# Side-chain swaps in a nanobody modelled against alpha-ribazole phosphatase

The target was alpha-ribazole phosphatase from Thiotrichaceae, possibly a single domain of it.

Target sequence: MQIHLIRHTTPDIATGLCYGQSDVPLASSFLTEKNLILKQLDSEYDAVFSSPLSRCTQLAQQIPTQDYQTDARLLEMDFGAWELQNWNDIEQLNCWMSDFVNIRVESGESFMEMYQRVVAFIEELLANPYQKVAIVTHAGVIRIFWAWILEIPLQNVFRLHVGYGEIYRLNLSRQKEYCSIGLI

Starting nanobody, numbered sequentially along the chain: QVQLVESGGGLVQAGGSLRLSCAASRRLDSTYYTAWFRQAPGKEREFVAKIYSSYPVPTYGDSVKGRFTISRDNAEYLVYLQMDSLKPEDTAVYYCAAYSLSSTRAGLDRYDYWGQGTQVTVSS

Backbone model:
Amino acid sequence: MQIHLIRHTTPDIATGLCYGQSDVPLASSFLTEKNLILKQLDSEYDAVFSSPLSRCTQLAQQIPTQDYQTDARLLEMDFGAWELQNWNDIEQLNCWMSDFVNIRVESGESFMEMYQRVVAFIEELLANPYQKVAIVTHAGVIRIFWAWILEIPLQNVFRLHVGYGEIYRLNLSRQKEYCSIGLI
Amino acid sequence: QVQLVESGGGLVQAGGSLRLSCAASRRLDSTYYTAWFRQAPGKEREFVAKIYSSYPVPTYGDSVKGRFTISRDNAEYLVYLQMDSLKPEDTAVYYCAAYSLSSTRAGLDRYDYWGQGTQVTVSS
């Protein structure tokens, strides 16, 4: 199955705010970023999936398909009690960064819990007969797709840079030895 | 406007079980979390558990993980809290609450809707 993974376009949010599942608006550059992304995508997809957050749905709704769905497993990390606080005001941040894979944010999730829900999405997706799929989601979700394909240690996923509006080409199979990552 | 109503509270002996229910007056859309909080006398409200409306991946507070199970039935209007291996320390008023991912507020102010609470008393 060919997958085009897209990170949402630039959000309009104050520098240094923590957000994950908070539904933050897009920057005024959206139309320009969208047009550039759409020129790089295919003319038709068997299905399009997105995070239910508006920063993902606004782009995903523009991608040509007859089968568009949102899926909550494609949400960014739930930062729980940290949501909409300044990163600089979060006293627990350094402790969390030492083991973010296993340490849960209060009333949020750990990165391991996020990994499990994203992998569940991948496994269900691969049970379908789709050949070409587009997915509009978040940086954390895209890092999990790479970590799942490459079997990299989850503590190392932040070594993978994911830019706004970037498109990543993947080939996914139920047999991981047939999975690959390409450049666009 | 949504009203949340808790039920299933009561008196139980330590090691016993109770199931709480949260009924919503109408369907919440696919962008809501439903949560349980509890408040013991003289203490602040404590997060217990939450579940997303469109995907049943639960989140638990550390004090209840492994003993409590949050679930949603097929009706989407009902959220349950199954409480097993109850301890006297679990004695509190239990509140159902809900928030939208569209909330612009932090902390407990993030929750748009709160129930009136149901008393759970665990005797030693």

All structures were computer models, and their effects on binding were predicted rather than measured.

## 1. Candidate S54R/R105F

S54R/R105F was predicted to be strongly deleterious. Binder S54 in CDR2 had only grazed target A72, as R105 in CDR3 had grazed target L84. The candidate could not be placed reliably, and such faint contacts did not explain why. The starting design remained the running best.

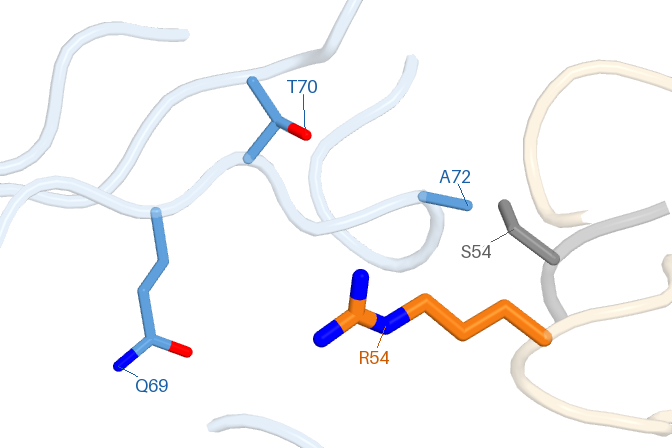
S54R is shown near target Q69, T70 and A72, with the old side chain gray, the new one orange and target residues blue. In every panel, a dashed line is a polar contact in that particular model; a bond that most other predictions lack is treated as absent in the text.

## 2. Candidate L101F/R110Q

The CDR3 swaps L101F/R110Q gave a large predicted loss. Binder L101 had rested against target Q21, L53 and L75, with a backbone hydrogen bond to D23. Binder R110 had hydrogen-bonded to target S22 and touched E83. No dependable pose emerged, perhaps because a rigid ring fitted the leucine site poorly or because glutamine lacked arginine's reach and charge.

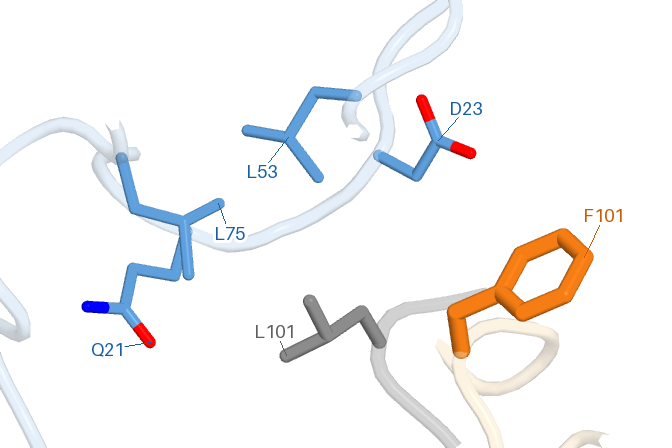
L101F is overlaid on the earlier pose, beside target Q21, D23, L53 and L75.

## 3. Candidate V57L/Y99K

V57L/Y99K was predicted to impair binding severely. Binder V57 in CDR2 had brushed target R117, and Y99 in CDR3 had brushed target D78. Although lysine might seem suited to a nearby aspartate, the model found no convincing complex. The old contacts did not identify the cause.

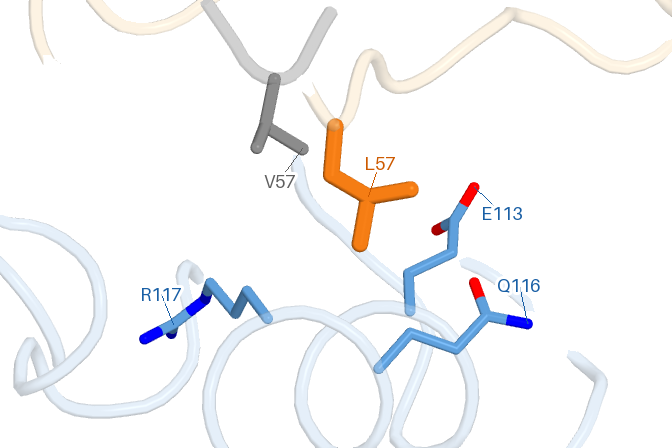
V57L is shown near target E113, Q116 and R117.

## 4. Candidate Y52W/A106S

For Y52W/A106S, the predicted loss was large. Binder Y52 in CDR2 had lain against target A72 and L75, while A106 in CDR3 hardly reached target E83. The candidate's placement was uncertain. Tryptophan may have been too broad for that nonpolar patch, though the serine could also have contributed.

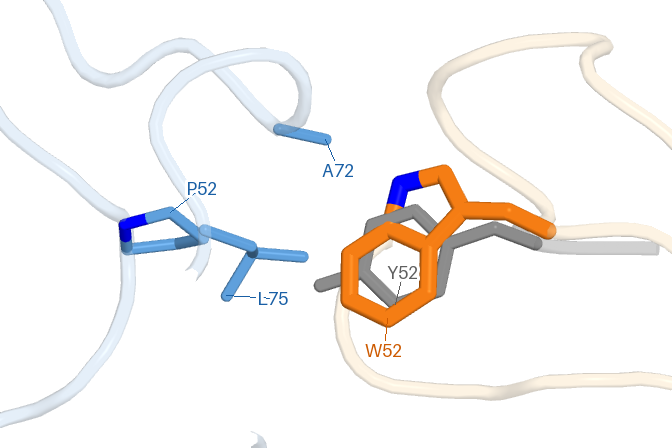
Y52W is shown with target P52, A72 and L75.

## 5. Candidate Y33L/S103T

Y33L/S103T was predicted to be highly deleterious, with no trustworthy pose. Binder Y33 in CDR1 had both leaned on target Q21 and hydrogen-bonded to it, whereas S103 in CDR3 had only skimmed target L84. Leucine has neither an aromatic face nor a hydroxyl, which made it the likelier cause.

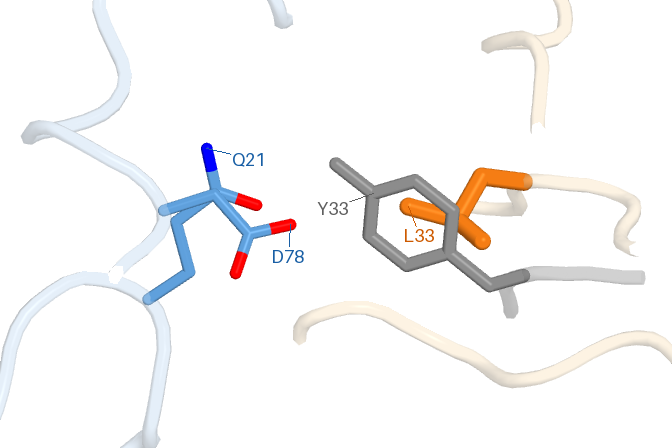
Y33L is shown beside target Q21 and D78.

## 6. Candidate Y33S/R110K

A large predicted loss followed Y33S/R110K, and the binding geometry was unresolved. Serine kept a hydroxyl at binder position 33 but was probably too short to reach target Q21. Lysine kept the charge at binder position 110, but lacked the guanidinium group arginine had offered near target S22 and E83. Neither resemblance was enough in this combination.

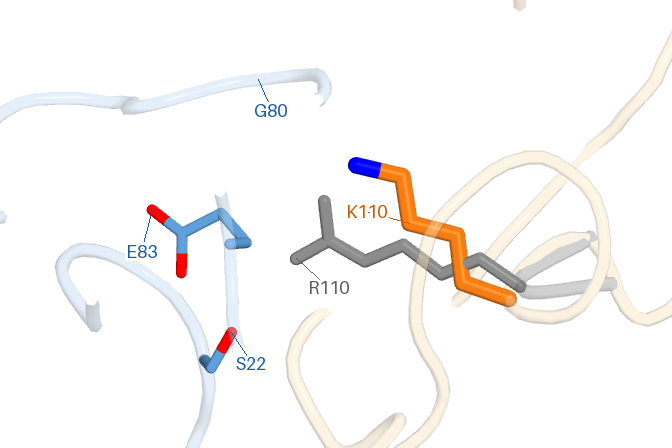
R110K is shown with target S22, G80 and E83.

## 7. Candidate Y52F/Y55Q

The CDR2 pair Y52F/Y55Q was predicted to improve binding and became the running best. Binder F52 kept the contacts with target A72 and L75 and added P52, a nonpolar setting suited to a ring without a hydroxyl. Binder Y55 had lain against target R73. Q55 instead met D71 and A72, and hydrogen-bonded to the backbone of T70 and A72.

Elsewhere, binder K65 gained a salt bridge with target E113, and binder R110 traded its hydrogen bond to target S22 for one to the G80 backbone. Neither swap could be credited alone.

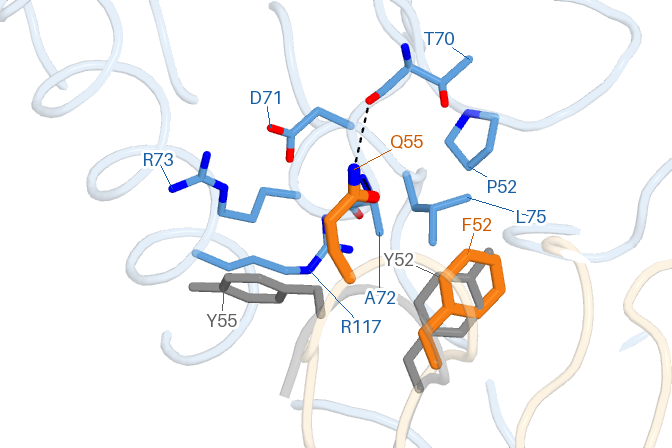
Y52F/Y55Q is shown with target P52, T70, D71, A72, R73 and L75.

## 8. Candidate Y33E/K50E

Y33E/K50E was predicted to be severely deleterious. Binder K50 in CDR2 had formed a salt bridge with target D78 and a hydrogen bond to the target S107 backbone. Glutamate would be expected to repel D78 and could not donate that bond, and the ring against target Q21 was gone too. No credible complex was obtained.

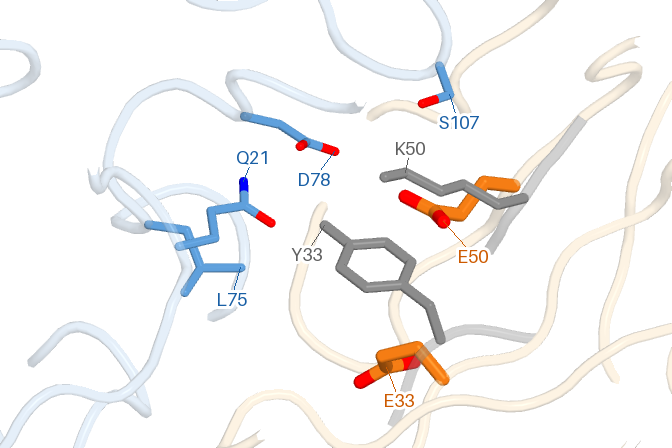
Y33E/K50E is overlaid on the earlier pose, near target Q21, L75, D78 and S107.

## 9. Candidate S54G/Q55I

S54G/Q55I was predicted to be neutral and was not carried forward. Binder G54 grazed target R73 as well as A72. Binder I55 still touched A72, but lost glutamine's hydrogen bonds and its contact with D71. Binder T59 gained contact with target S107, while the salt bridge from binder K65 to target E113 disappeared. The Q55 hydrogen bonds therefore seemed dispensable, unless the other changes compensated.

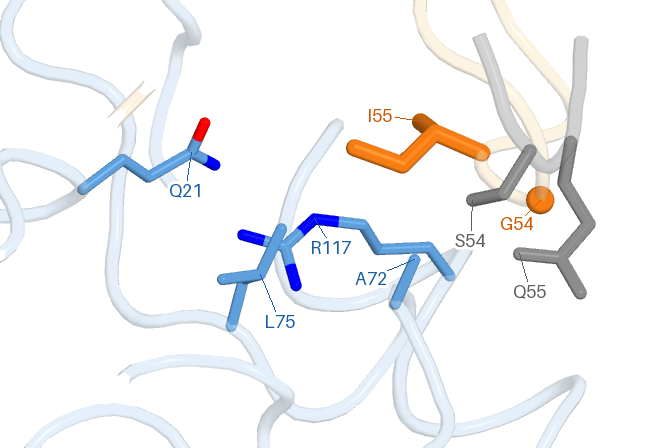
S54G/Q55I is shown near target Q21, A72, L75 and R117, with the old binder overlaid on the new pose.

## 10. Candidate T104Y/R105F

With T104Y/R105F, predicted binding was sharply impaired. Both CDR3 residues had been at the fringe of target L84, and two aromatic replacements produced no reliable pose. R105F had now featured in two large losses, hinting at a role for the arginine in loop shape or solvation that its contacts did not reveal.

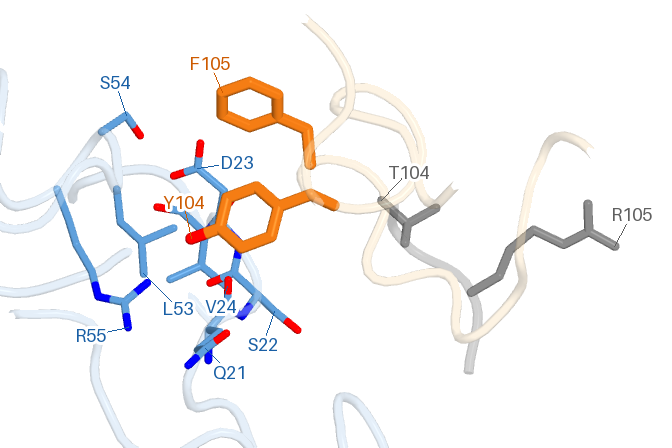
T104Y/R105F is overlaid on the earlier pose, near target Q21, S22, D23, L53 and R55.

## 11. Candidate Y33N/G107W

Y33N/G107W brought a large predicted loss and left the pose in doubt. Asparagine can hydrogen-bond, but probably could not reproduce the reach of binder Y33 toward target Q21. Binder G107 in CDR3 had lightly touched target A81, and tryptophan may have crowded that spot or restricted the loop's backbone.

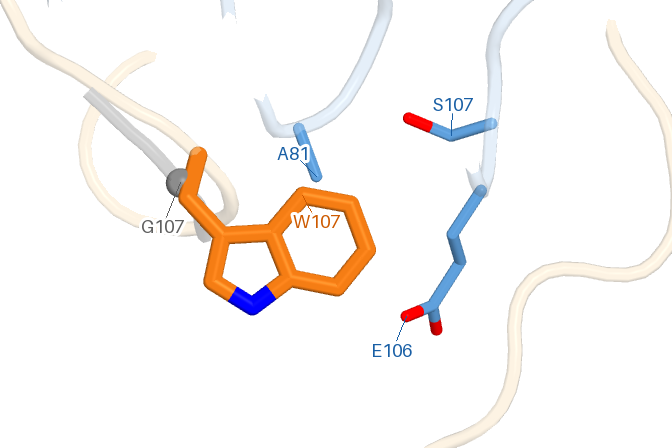
G107W is shown beside target A81, E106 and S107.

## 12. Candidate Y33G/V57F

Y33G/V57F was predicted to be strongly deleterious. Glycine removed the side chain that had engaged target Q21, and phenylalanine added bulk where binder V57 now sat against target A72. With no well-defined complex and Y33 also changed, little could be concluded about the ring at position 57.

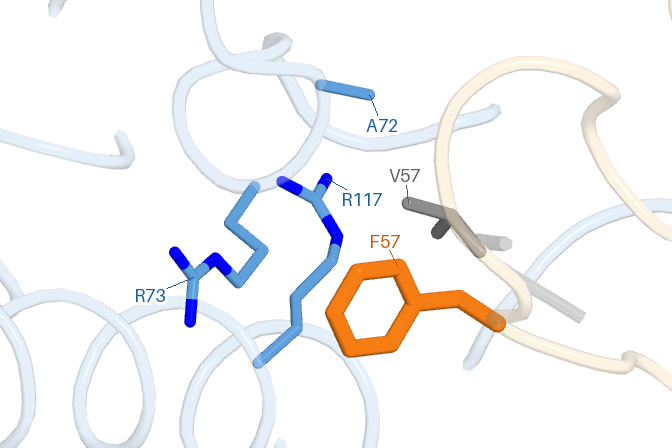
V57F is shown with target A72, R73 and R117.

## 13. Candidate T59G/L101D

The predicted loss for T59G/L101D was large, and no pose was convincing. Binder T59 in CDR2 had touched target G108, and binder L101 had nestled against target Q21 and L53. Glycine removed the threonine side chain, while aspartate would bring a charge to a partly nonpolar site near acidic target D23. Either could have been costly.

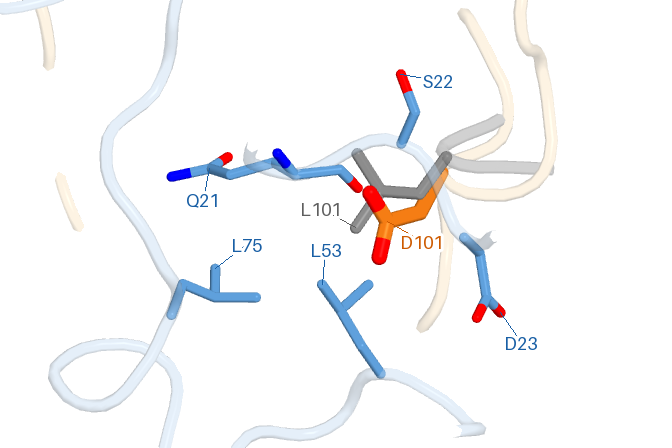
L101D is overlaid on the earlier pose, beside target Q21, S22, D23, L53 and L75.

## 14. Candidate K50Q/L101I

K50Q/L101I was predicted to impair binding greatly, and the candidate lacked a dependable placement. Glutamine at binder position 50 could not form the salt bridge with target D78. Isoleucine stayed hydrophobic, but its branch near the backbone may have disturbed the fit and the hydrogen bond to target D23. Together with the phenylalanine and aspartate candidates, this suggested that leucine's shape mattered at binder position 101.

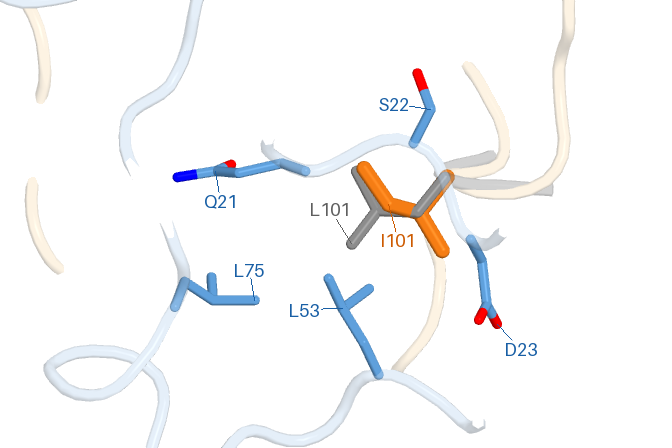
L101I is overlaid on the earlier pose, with target Q21, S22, D23, L53 and L75.

## 15. Candidate T31N/A106R

T31N/A106R was predicted to be beneficial, and both swaps entered the running best. Binder T31 in CDR1 had made no consistent contact, whereas N31 hydrogen-bonded to the backbone of target P52. Binder A106 had only brushed target E83 and Q85, but the longer R106 lay along L84 and Q85. These additions at the edges plausibly outweighed the loss of binder T59's contact with target G108.

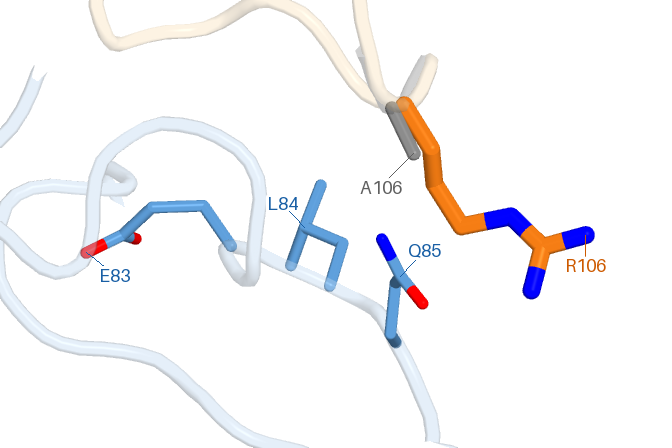
A106R is shown with target E83, L84 and Q85.

## 16. Candidate Y33L/G107F

Y33L/G107F produced a large predicted loss, with no credible binding geometry. Leucine again could not supply the hydrogen bond from binder Y33 to target Q21, and a ring again replaced binder G107 near target A81. Crowding there was plausible, but could not be separated from the removal of the tyrosine.

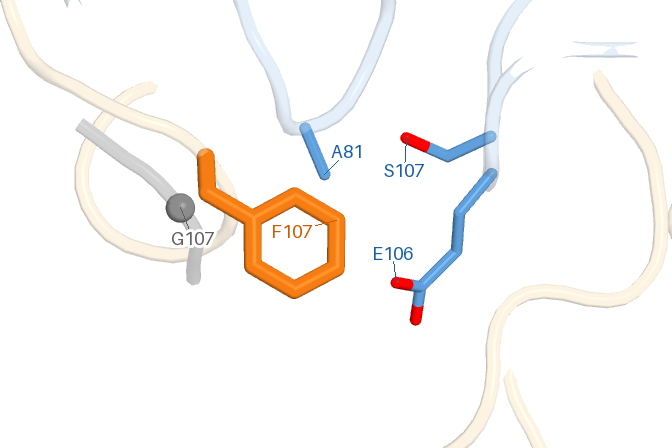
G107F is shown near target A81, E106 and S107.

## 17. Candidate V57L/D112A

V57L/D112A gave a predicted gain and became the running best. Binder L57 kept valine's contact with target A72 and extended to R117, whose long side chain offers some nonpolar surface. Binder T59 regained target G108. Binder position 112 in CDR3 made no consistent contact before or after, so any effect of removing its charge was probably indirect.

V57L had also been part of candidate 3. The contrast pointed to Y99K as the problem there, although the background had since changed.

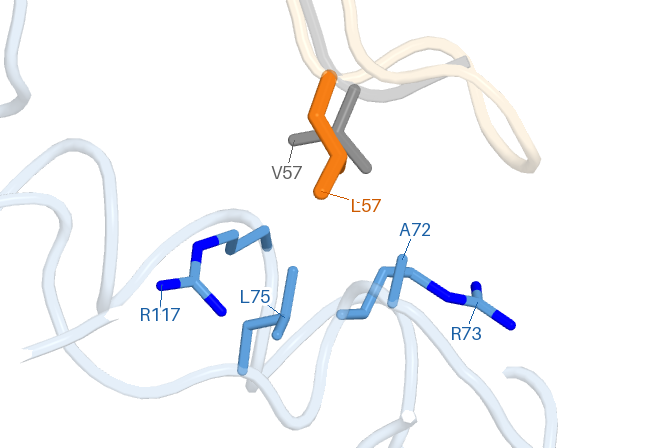
V57L is shown with target A72, R73, L75 and R117.

## 18. Candidate L57I/R106A

L57I/R106A was predicted to be neutral, so the running best stayed as it was. Binder I57 touched target R73 in addition to A72 and R117. Binder A106 kept target L84 but lost Q85. Nearby, binder G107 gained a backbone hydrogen bond with target E83, and binder L108 and R110 settled against target A81 and G80, respectively. The extra contacts may merely have offset the loss of arginine.

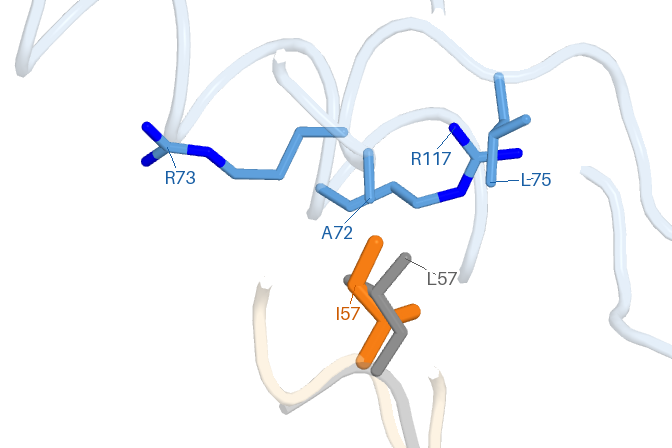
L57I is shown with target A72, R73, L75 and R117.

## The final design and what the target wants

The best design overall was candidate 17, carrying T31N/Y52F/Y55Q/V57L/A106R/D112A. It had a confidently modelled interface and a large predicted gain over the start.

Final sequence: QVQLVESGGGLVQAGGSLRLSCAASRRLDSNYYTAWFRQAPGKEREFVAKIFSSQPLPTYGDSVKGRFTISRDNAEYLVYLQMDSLKPEDTAVYYCAAYSLSSTRRGLDRYAYWGQGTQVTVSS

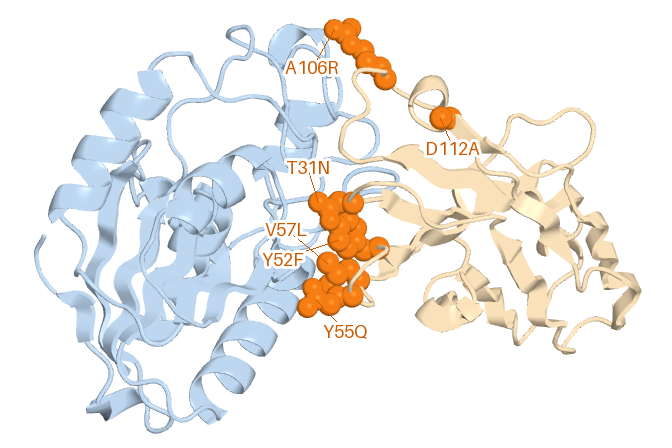
The whole final complex is shown with the target pale blue, the binder pale orange and the side chains that differ from the start as orange spheres.

The predictions favored keeping a core that gripped the target's loops. Binder Y33 offered target Q21 a ring and a hydrogen bond, and binder K50 supplied a positive charge for target D78. Binder L101 fitted against target Q21 and L53, while binder R110 reached target G80 and E83. Every candidate that altered one of these had a large predicted loss, though always with two swaps at once. In the untested framework, binder F47 touched target S107 and binder D62 formed a salt bridge with target R104.

Around that core, the models favored moderately sized hydrophobic side chains: binder F52 against target P52, A72 and L75, and leucine or isoleucine at binder position 57 against target A72 and R117. Binder N31 and Q55 added hydrogen bonds to the target backbone at P52 and A72, and R106 covered target L84 and Q85. Positions 55 and 106 appeared to tolerate alternatives.

The predictions argued against removing the charge at binder position 50, placing acids at 50 or 101, or replacing Y33. More tentatively, they disfavored tryptophan at 52, arginine at 54, lysine at 99 and aromatic rings at 57, 104, 105 or 107. A faint contact did not mean that a position was free to change.